# Side-chain replacements in a minibinder against phage PAJU2 structural protein 3

Target, structural protein 3 of Pseudomonas phage PAJU2: AKNNVVKAQGTDLYFIDPDTHVVMNAGCITSLSGIDTSIDQIETTCLNETARSYVAGLATPGTATFSINTNPQDPVHIRLLELKNAGVSLDWAVGWSDGTSAPTAVLDSSGEYDFDVPADRSWLLFEGYMNSFSFEFAQNAVVTSSIGIQVSGEPVLIPKSTS

Starting minibinder, 67 residues: SRKVNYGGVFTIEVSGKRVIVTLPEFGEIYDLDLPKPPQSEEELEKVLDFFRVFISNLVEYKRKLNQ

Backbone model:
Amino acid sequence: AKNNVVKAQGTDLYFIDPDTHVVMNAGCITSLSGIDTSIDQIETTCLNETARSYVAGLATPGTATFSINTNPQDPVHIRLLELKNAGVSLDWAVGWSDGTSAPTAVLDSSGEYDFDVPADRSWLLFEGYMNSFSFEFAQNAVVTSSIGIQVSGEPVLIPKSTS
Amino acid sequence: SRKVNYGGVFTIEVSGKRVIVTLPEFGEIYDLDLPKPPQSEEELEKVLDFFRVFISNLVEYKRKLNQ
């Protein structure tokens, strides 16, 4: 492992590949904003109180935006580009920094794959399609992408339930 | 602007803030955005090299799916 004295835990963004049904991690995201513009502020406050307030604010779906350090050899980043170009609506799961567990995809009683999220982490679940995918080439910096998602329906917040 | 054909497998055209990628084998066109146009020949070469790798990997991925 390459972990040292630095925190390894952060916010993760996952999606379910609509063809393979594999849960994919979009990688190291540097921001997530839009319908959840208060997420960055929540990480420094009491999660349970902030999480309840955040759910109320998510009753009005909109656009979510996230940023990644784009790796042209990363199969997940390649798949994201393909799915954006196809305009496919995806299931997305945001895992907050209060845990590190990954979700799984499970077949529900309707025969559709949905996220099954661990209870030891807080989650924001939503559905939407990517409508923008930009590429920024800054001097002496890694390539970054800003990805916009048109959110559909109502997002669901599932607070961490461990004692 | 610059347009480069990579062995008939794909083309990449950079024009201002747009990157147009054509995959003739799959009948697909990708219309991608840069927040700002390349400011130098060096930046343009970096953009082309990045997409050359990225799209090459995309083509390989798609070929595996279509077997």
């Amino acid at each position: 492992a390459k972990n040292n004295v630095v925190k390894a835990q952060g916010t993760d963004l996952y999606f379910i590949d609509p063809d393979t049904h594999v849960v994919m991690n979009a990688g190291c995201i540097t921001s997530l904003s839009g319908i959840d513009t208060s997420i960055d502020q929540i990480e420094t406050t009491c999660l349970n109180e902030t999480a309840r307030s955040y759910v109320a604010g998510l009753a009005t779906p909109g656009t979510a935006t996230f940023s990644i350090n784009t790796n042209p050899q990363d199969p997940v980043h390649i798949r994201l580009l393909e799915l954006k170009n196809a305009g496919v609506s995806l299931d997305w799961a945001v895992g907050w920094s209060d845990g590190t567990s990954a979700p799984t995809a499970v077949l529900d009683s309707s025969g559709e794959y949905d996220f099954d999220v661990p209870a030891d982490r807080s989650w924001l679940l939503f559905e939407g399609y990517m409508n923008s995918f930009s590429f920024e080439f800054a001097q002496n910096a890694v390539v970054t992408s800003s990805i916009g998602i048109q959110v559909s329906g109502e997002p669901v917040l599932i607070p961490k339930s461990t004692s | 602007s610059r347009k480069v054909n990579y062995g008939g497998v794909f083309t990449i055209e950079v024009s201002g803030k747009r990157v147009i990628v054509t995959l003739p084998e799959f009948g697909e066109i990708y219309d991608l955005d840069l927040p700002k146009p390349p400011q130098s020949e060096e930046e343009l070469e970096k953009v082309l090299d990045f997409f050359r790798v990225f799209i090459s990997n995309l083509v390989e991925y798609k070929r595996k799916l279509n077997q």

The site combines an exposed strand edge at target S134 to E136 with a hydrophobic surface formed by target P72, I78, L81, F135 and F137. Binder strand 4 pairs with the edge, while the binder helix covers the hydrophobic surface and reaches the charged target residues R79 and E82. None of these binders has been made or assayed, so all structures and binding outcomes are computed.

(1) D33E/K46R/F54M alters strand 4 and the helix. Binder D33 touches target S134 and pairs with the F135 backbone, K46 grazes target F137, and F54 lies against target P72, H77, I78, L81 and F135. The predicted verdict is improved binding, and this mutant becomes the current lead. E33 keeps the backbone pairing but leaves S134, M54 keeps the partners of F54, and R46 rests on target F137 while hydrogen bonding to the backbone of F137, A138 and A141. These new bonds may help, but no replacement can be credited separately.

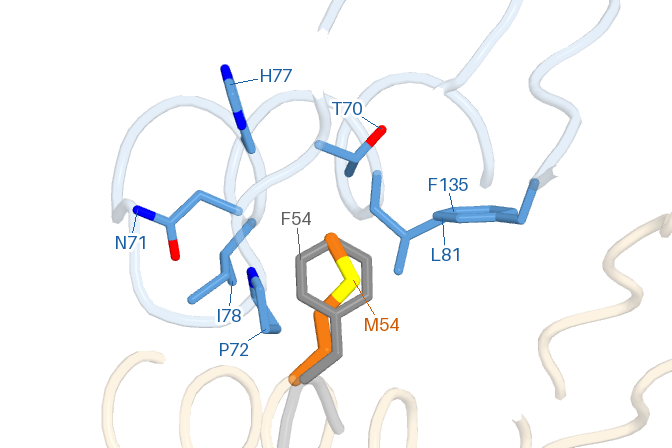
F54M beside target P72, H77, I78, L81 and F135, with the old side chain gray, the new one orange and target residues blue. Each close-up shows one of several predicted models, with close polar atoms joined by dashes; some don't hold up in repeat predictions, and the text doesn't count them.

(2) D31Y/V47Q/F51V replaces a strand residue skimming target K84 and N85, and two helix residues touching target F137, with F51 also meeting F135. Together, the changes sharply decrease predicted affinity and are dropped. Y31 remains peripheral and Q47 still meets F137, but V51 loses steady contact, and binder L34 and P35 leave target F135. Poorer hydrophobic cover of the two target rings is a plausible cause.

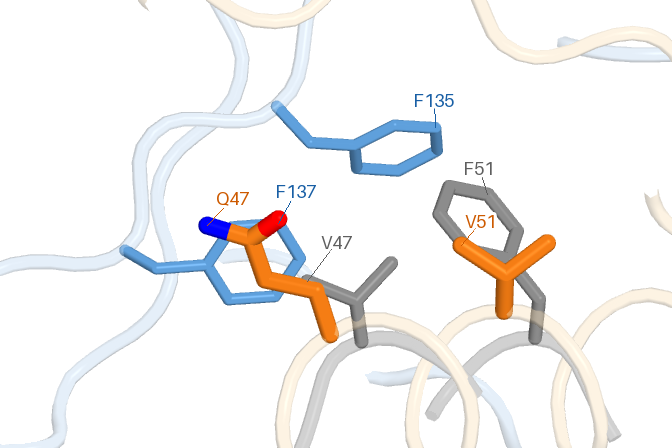
V47Q and F51V beside target F135 and F137.

(3) R46H replaces the helix arginine that touches target F137 and bonds to that loop's backbone. Predicted affinity is roughly retained from the current lead, which keeps R46. Histidine preserves the F137 contact without the backbone bonds, and binder Y61 gains a hydrogen bond to target R79. The arginine's bonds therefore appear dispensable.

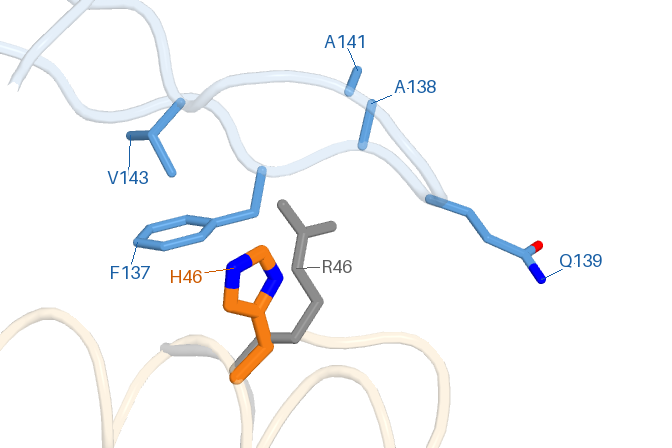
R46H near target F137, A138 and A141.

(4) E33D restores the starting residue in strand 4, where E33 pairs with target F135 through its backbone. In the model, this renders the binder about as sticky as before, and E33 stays. Aspartate regains target S134 and keeps the pairing, which probably explains why either acid serves. It also suggests that D33E adds little to the first mutant.

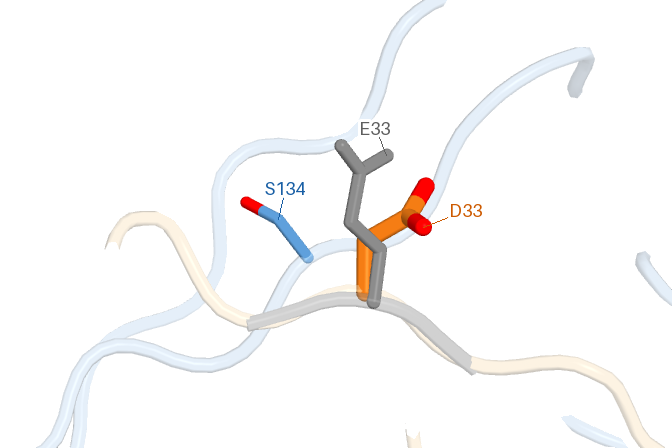
E33D beside target S134.

(5) L65K replaces a leucine near the helix end that has no lasting target contact. The computed verdict is improved binding, and K65 joins the current lead. Lysine forms a salt bridge with target E82, whose attraction seems to outweigh both the nearby positive charge of target R79 and a lost contact between binder P35 and target F135.

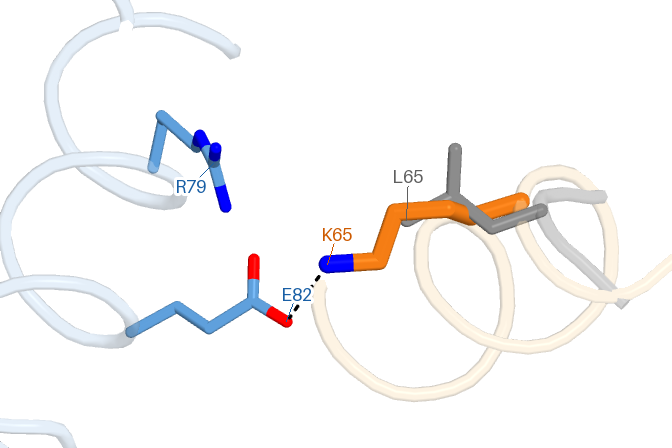
L65K beside target R79 and E82.

(6) N5D alters a strand 1 residue outside the interface. The change does not appreciably alter predicted affinity and is not kept. Although binder Y30 gains contact with target E82, D5 itself stays clear of the target, consistent with the neutral result.

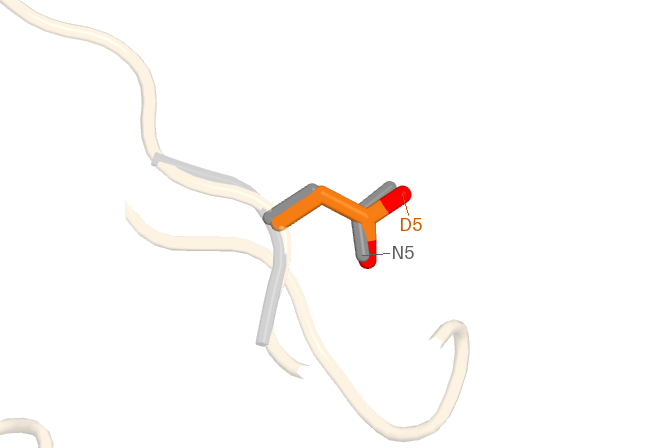
N5D, with no target residue close enough to draw.

(7) N57L replaces a helix residue that hydrogen bonds to the target P72 backbone and touches I78. Expected affinity stays near that of the current lead, which keeps N57. Leucine gives up the bond and lies against target Q73 and I78, while binder Y61 shifts from target R79 and E82 toward P75 and I78. New packing may offset the lost polar contact.

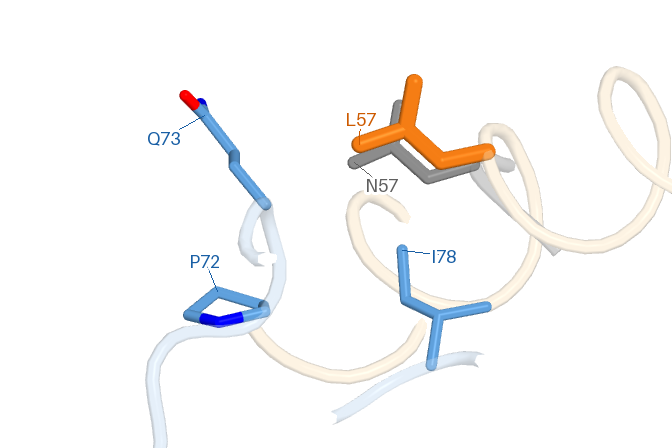
N57L beside target P72, Q73 and I78.

(8) Y61E replaces the helix tyrosine lying against target R79 and E82. It renders the modelled binder far less sticky and is rejected. The mutant cannot be placed reliably on the target, so its contacts are unknown. Losing a broad aromatic surface and adding negative charge near E82 could both contribute.

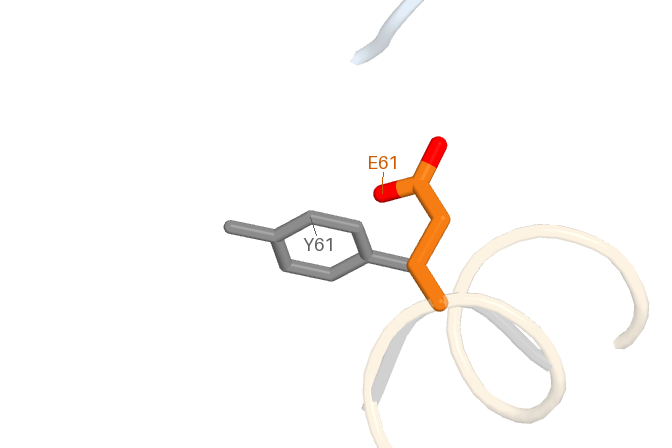
Y61E, with the old binder laid onto the new pose and no target residue close enough to draw.

(9) R46E reverses the charge of the residue touching target F137 and bonding to the F137, A138 and A141 backbone. The verdict is reduced predicted binding, so R46 stays. Glutamate scarcely reaches F137, and binder K65 switches its salt bridge from target E82 to target D19. Because histidine forgoes the same backbone bonds without evident cost, the likelier causes are weaker F137 packing and an acid near backbone carbonyls.

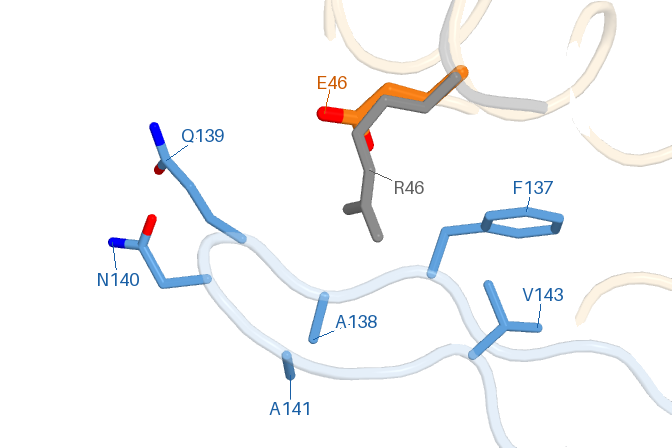
R46E near target F137, A138 and A141.

(10) T22I replaces a strand 3 threonine with no persistent target partner. It leaves computed affinity essentially unaltered and is not adopted. Isoleucine likewise stays out of the interface, and a new salt bridge between binder K65 and target D19 brings no apparent benefit.

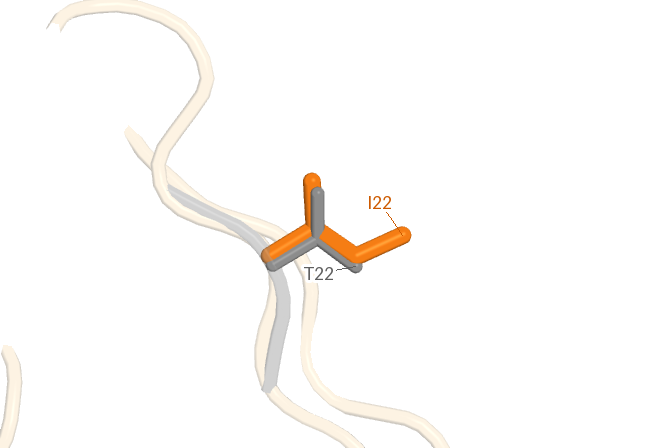
T22I, with no target residue near enough to show.

(11) R46W/M54V/K65F replaces three helix residues that engage, respectively, the target F137 loop, the hydrophobic surface around I78, and E82. Predicted affinity is greatly diminished versus the current lead, which stands. W46 touches target F137, A138 and V143 without hydrogen bonds, V54 retains only target P72, and F65 meets target D19 instead of bridging to E82. Underfilling at position 54 and the missing salt bridge are plausible causes, though the effects cannot be separated.

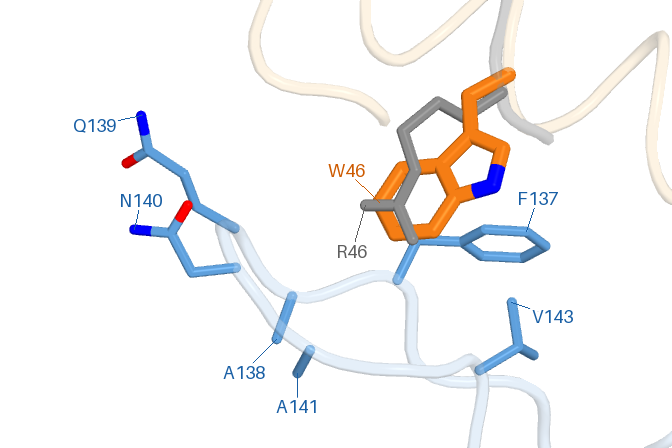
R46W beside target F137, A138 and V143.

(12) M54H replaces the methionine spanning target P72, H77, I78, L81 and F135. The binder is predicted to become far less sticky, and M54 stays. Histidine keeps the first three partners and hydrogen bonds to the P72 backbone, but loses L81 and F135. A polar ring apparently suits this hydrophobic surface poorly, even when it finds a hydrogen bond.

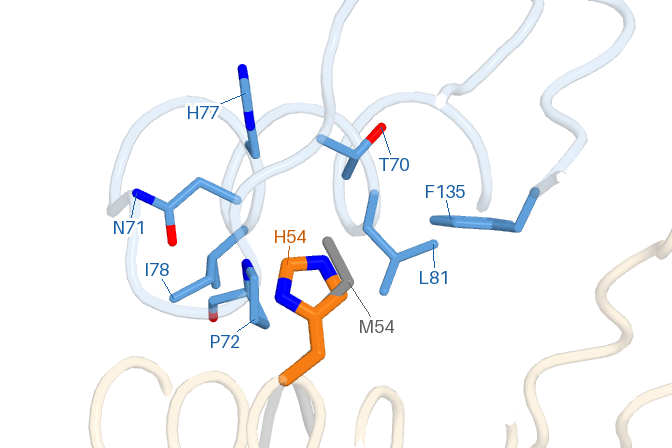
M54H among target P72, H77, I78, L81 and F135.

(13) L32F enlarges a strand 4 residue that touches target L81. The predicted verdict is greatly reduced binding, and the mutant is discarded. Phenylalanine adds contact with target F135, but its neighbors lose theirs: binder I29 its backbone hydrogen bond to target N85, Y30 its contact with target L81, and M54 its contact with target I78. The larger ring probably crowds the interface.

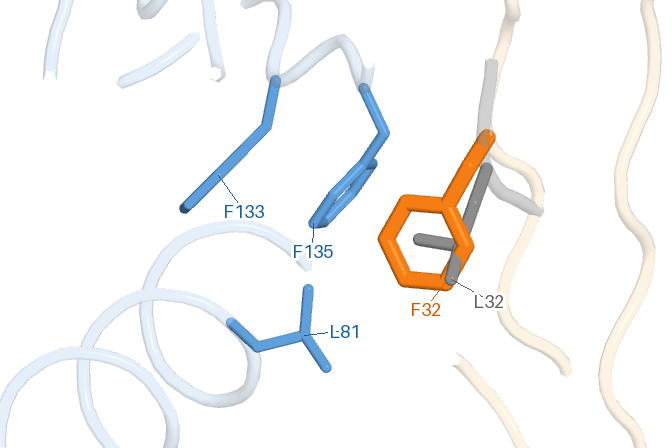
L32F beside target L81, F133 and F135.

(14) P35N replaces the loop proline just after strand 4, which touches target E136. The change slightly increases predicted affinity and enters the current lead. N35 keeps that contact and adds a hydrogen bond to E136 and a backbone pairing with target F135. Unlike proline, asparagine has a backbone NH, which probably lets the strand pairing extend. Binder L32 and L34 lose contact with target L81 and F135, respectively, perhaps limiting the gain.

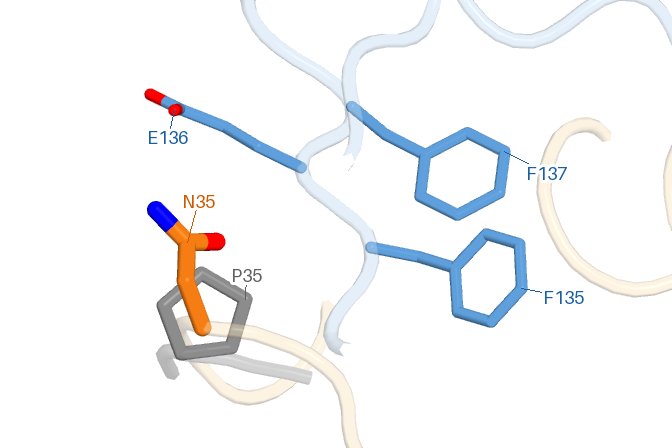
P35N beside target F135, E136 and F137.

(15) I29T/F50W/M54F alters strand 4 and the helix. Binder I29 grazes target N85, F50 covers target T70, P72, F135, F137 and V143, and M54 fills the surface around target I78 and L81. Modelled affinity is about level with the current lead, which is kept. Each new residue has its predecessor's partners, suggesting that positions 50 and 54 accept other large hydrophobic side chains, at least in this combination.

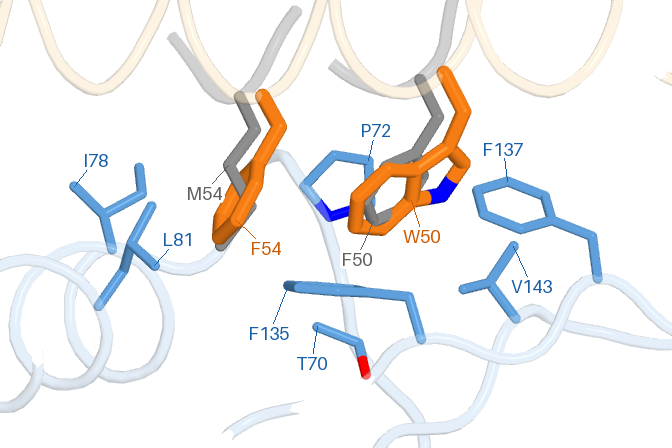
M54F and F50W among target P72, I78, L81, F135 and F137.

The best design carries D33E/P35N/K46R/F54M/L65K and is predicted to bind far better than the start, with a confidently modelled interface.

Final sequence: SRKVNYGGVFTIEVSGKRVIVTLPEFGEIYDLELNKPPQSEEELERVLDFFRVMISNLVEYKRKKNQ

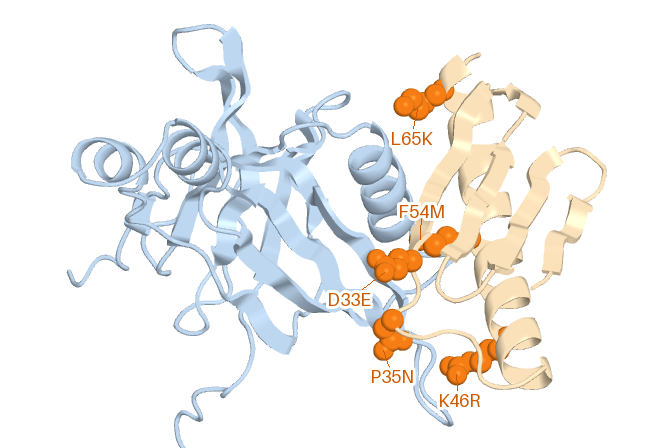
The final complex, with the target pale blue, the binder pale orange and side chains that differ from the start as orange spheres.

The predictions favor a hydrophobic helix face, formed by binder V47, F50, F51 and M54, over target P72, I78, L81, F135 and F137. Position 54 suits methionine or phenylalanine, both of which reach L81 and F135, but not histidine. Valine at 51 or 54 is suspect, although each appears only alongside other replacements. Along the target strand, the models favor leucine over phenylalanine at binder position 32, either acid at 33 and, slightly, an asparagine at 35 that extends the backbone pairing.

Around this core, the predictions favor arginine or histidine at binder position 46 against target F137, tyrosine at 61 against target R79 and E82, and lysine at 65 near E82. They disfavor glutamate at 46 or 61, as well as new contacts that come at the expense of the central hydrophobic packing.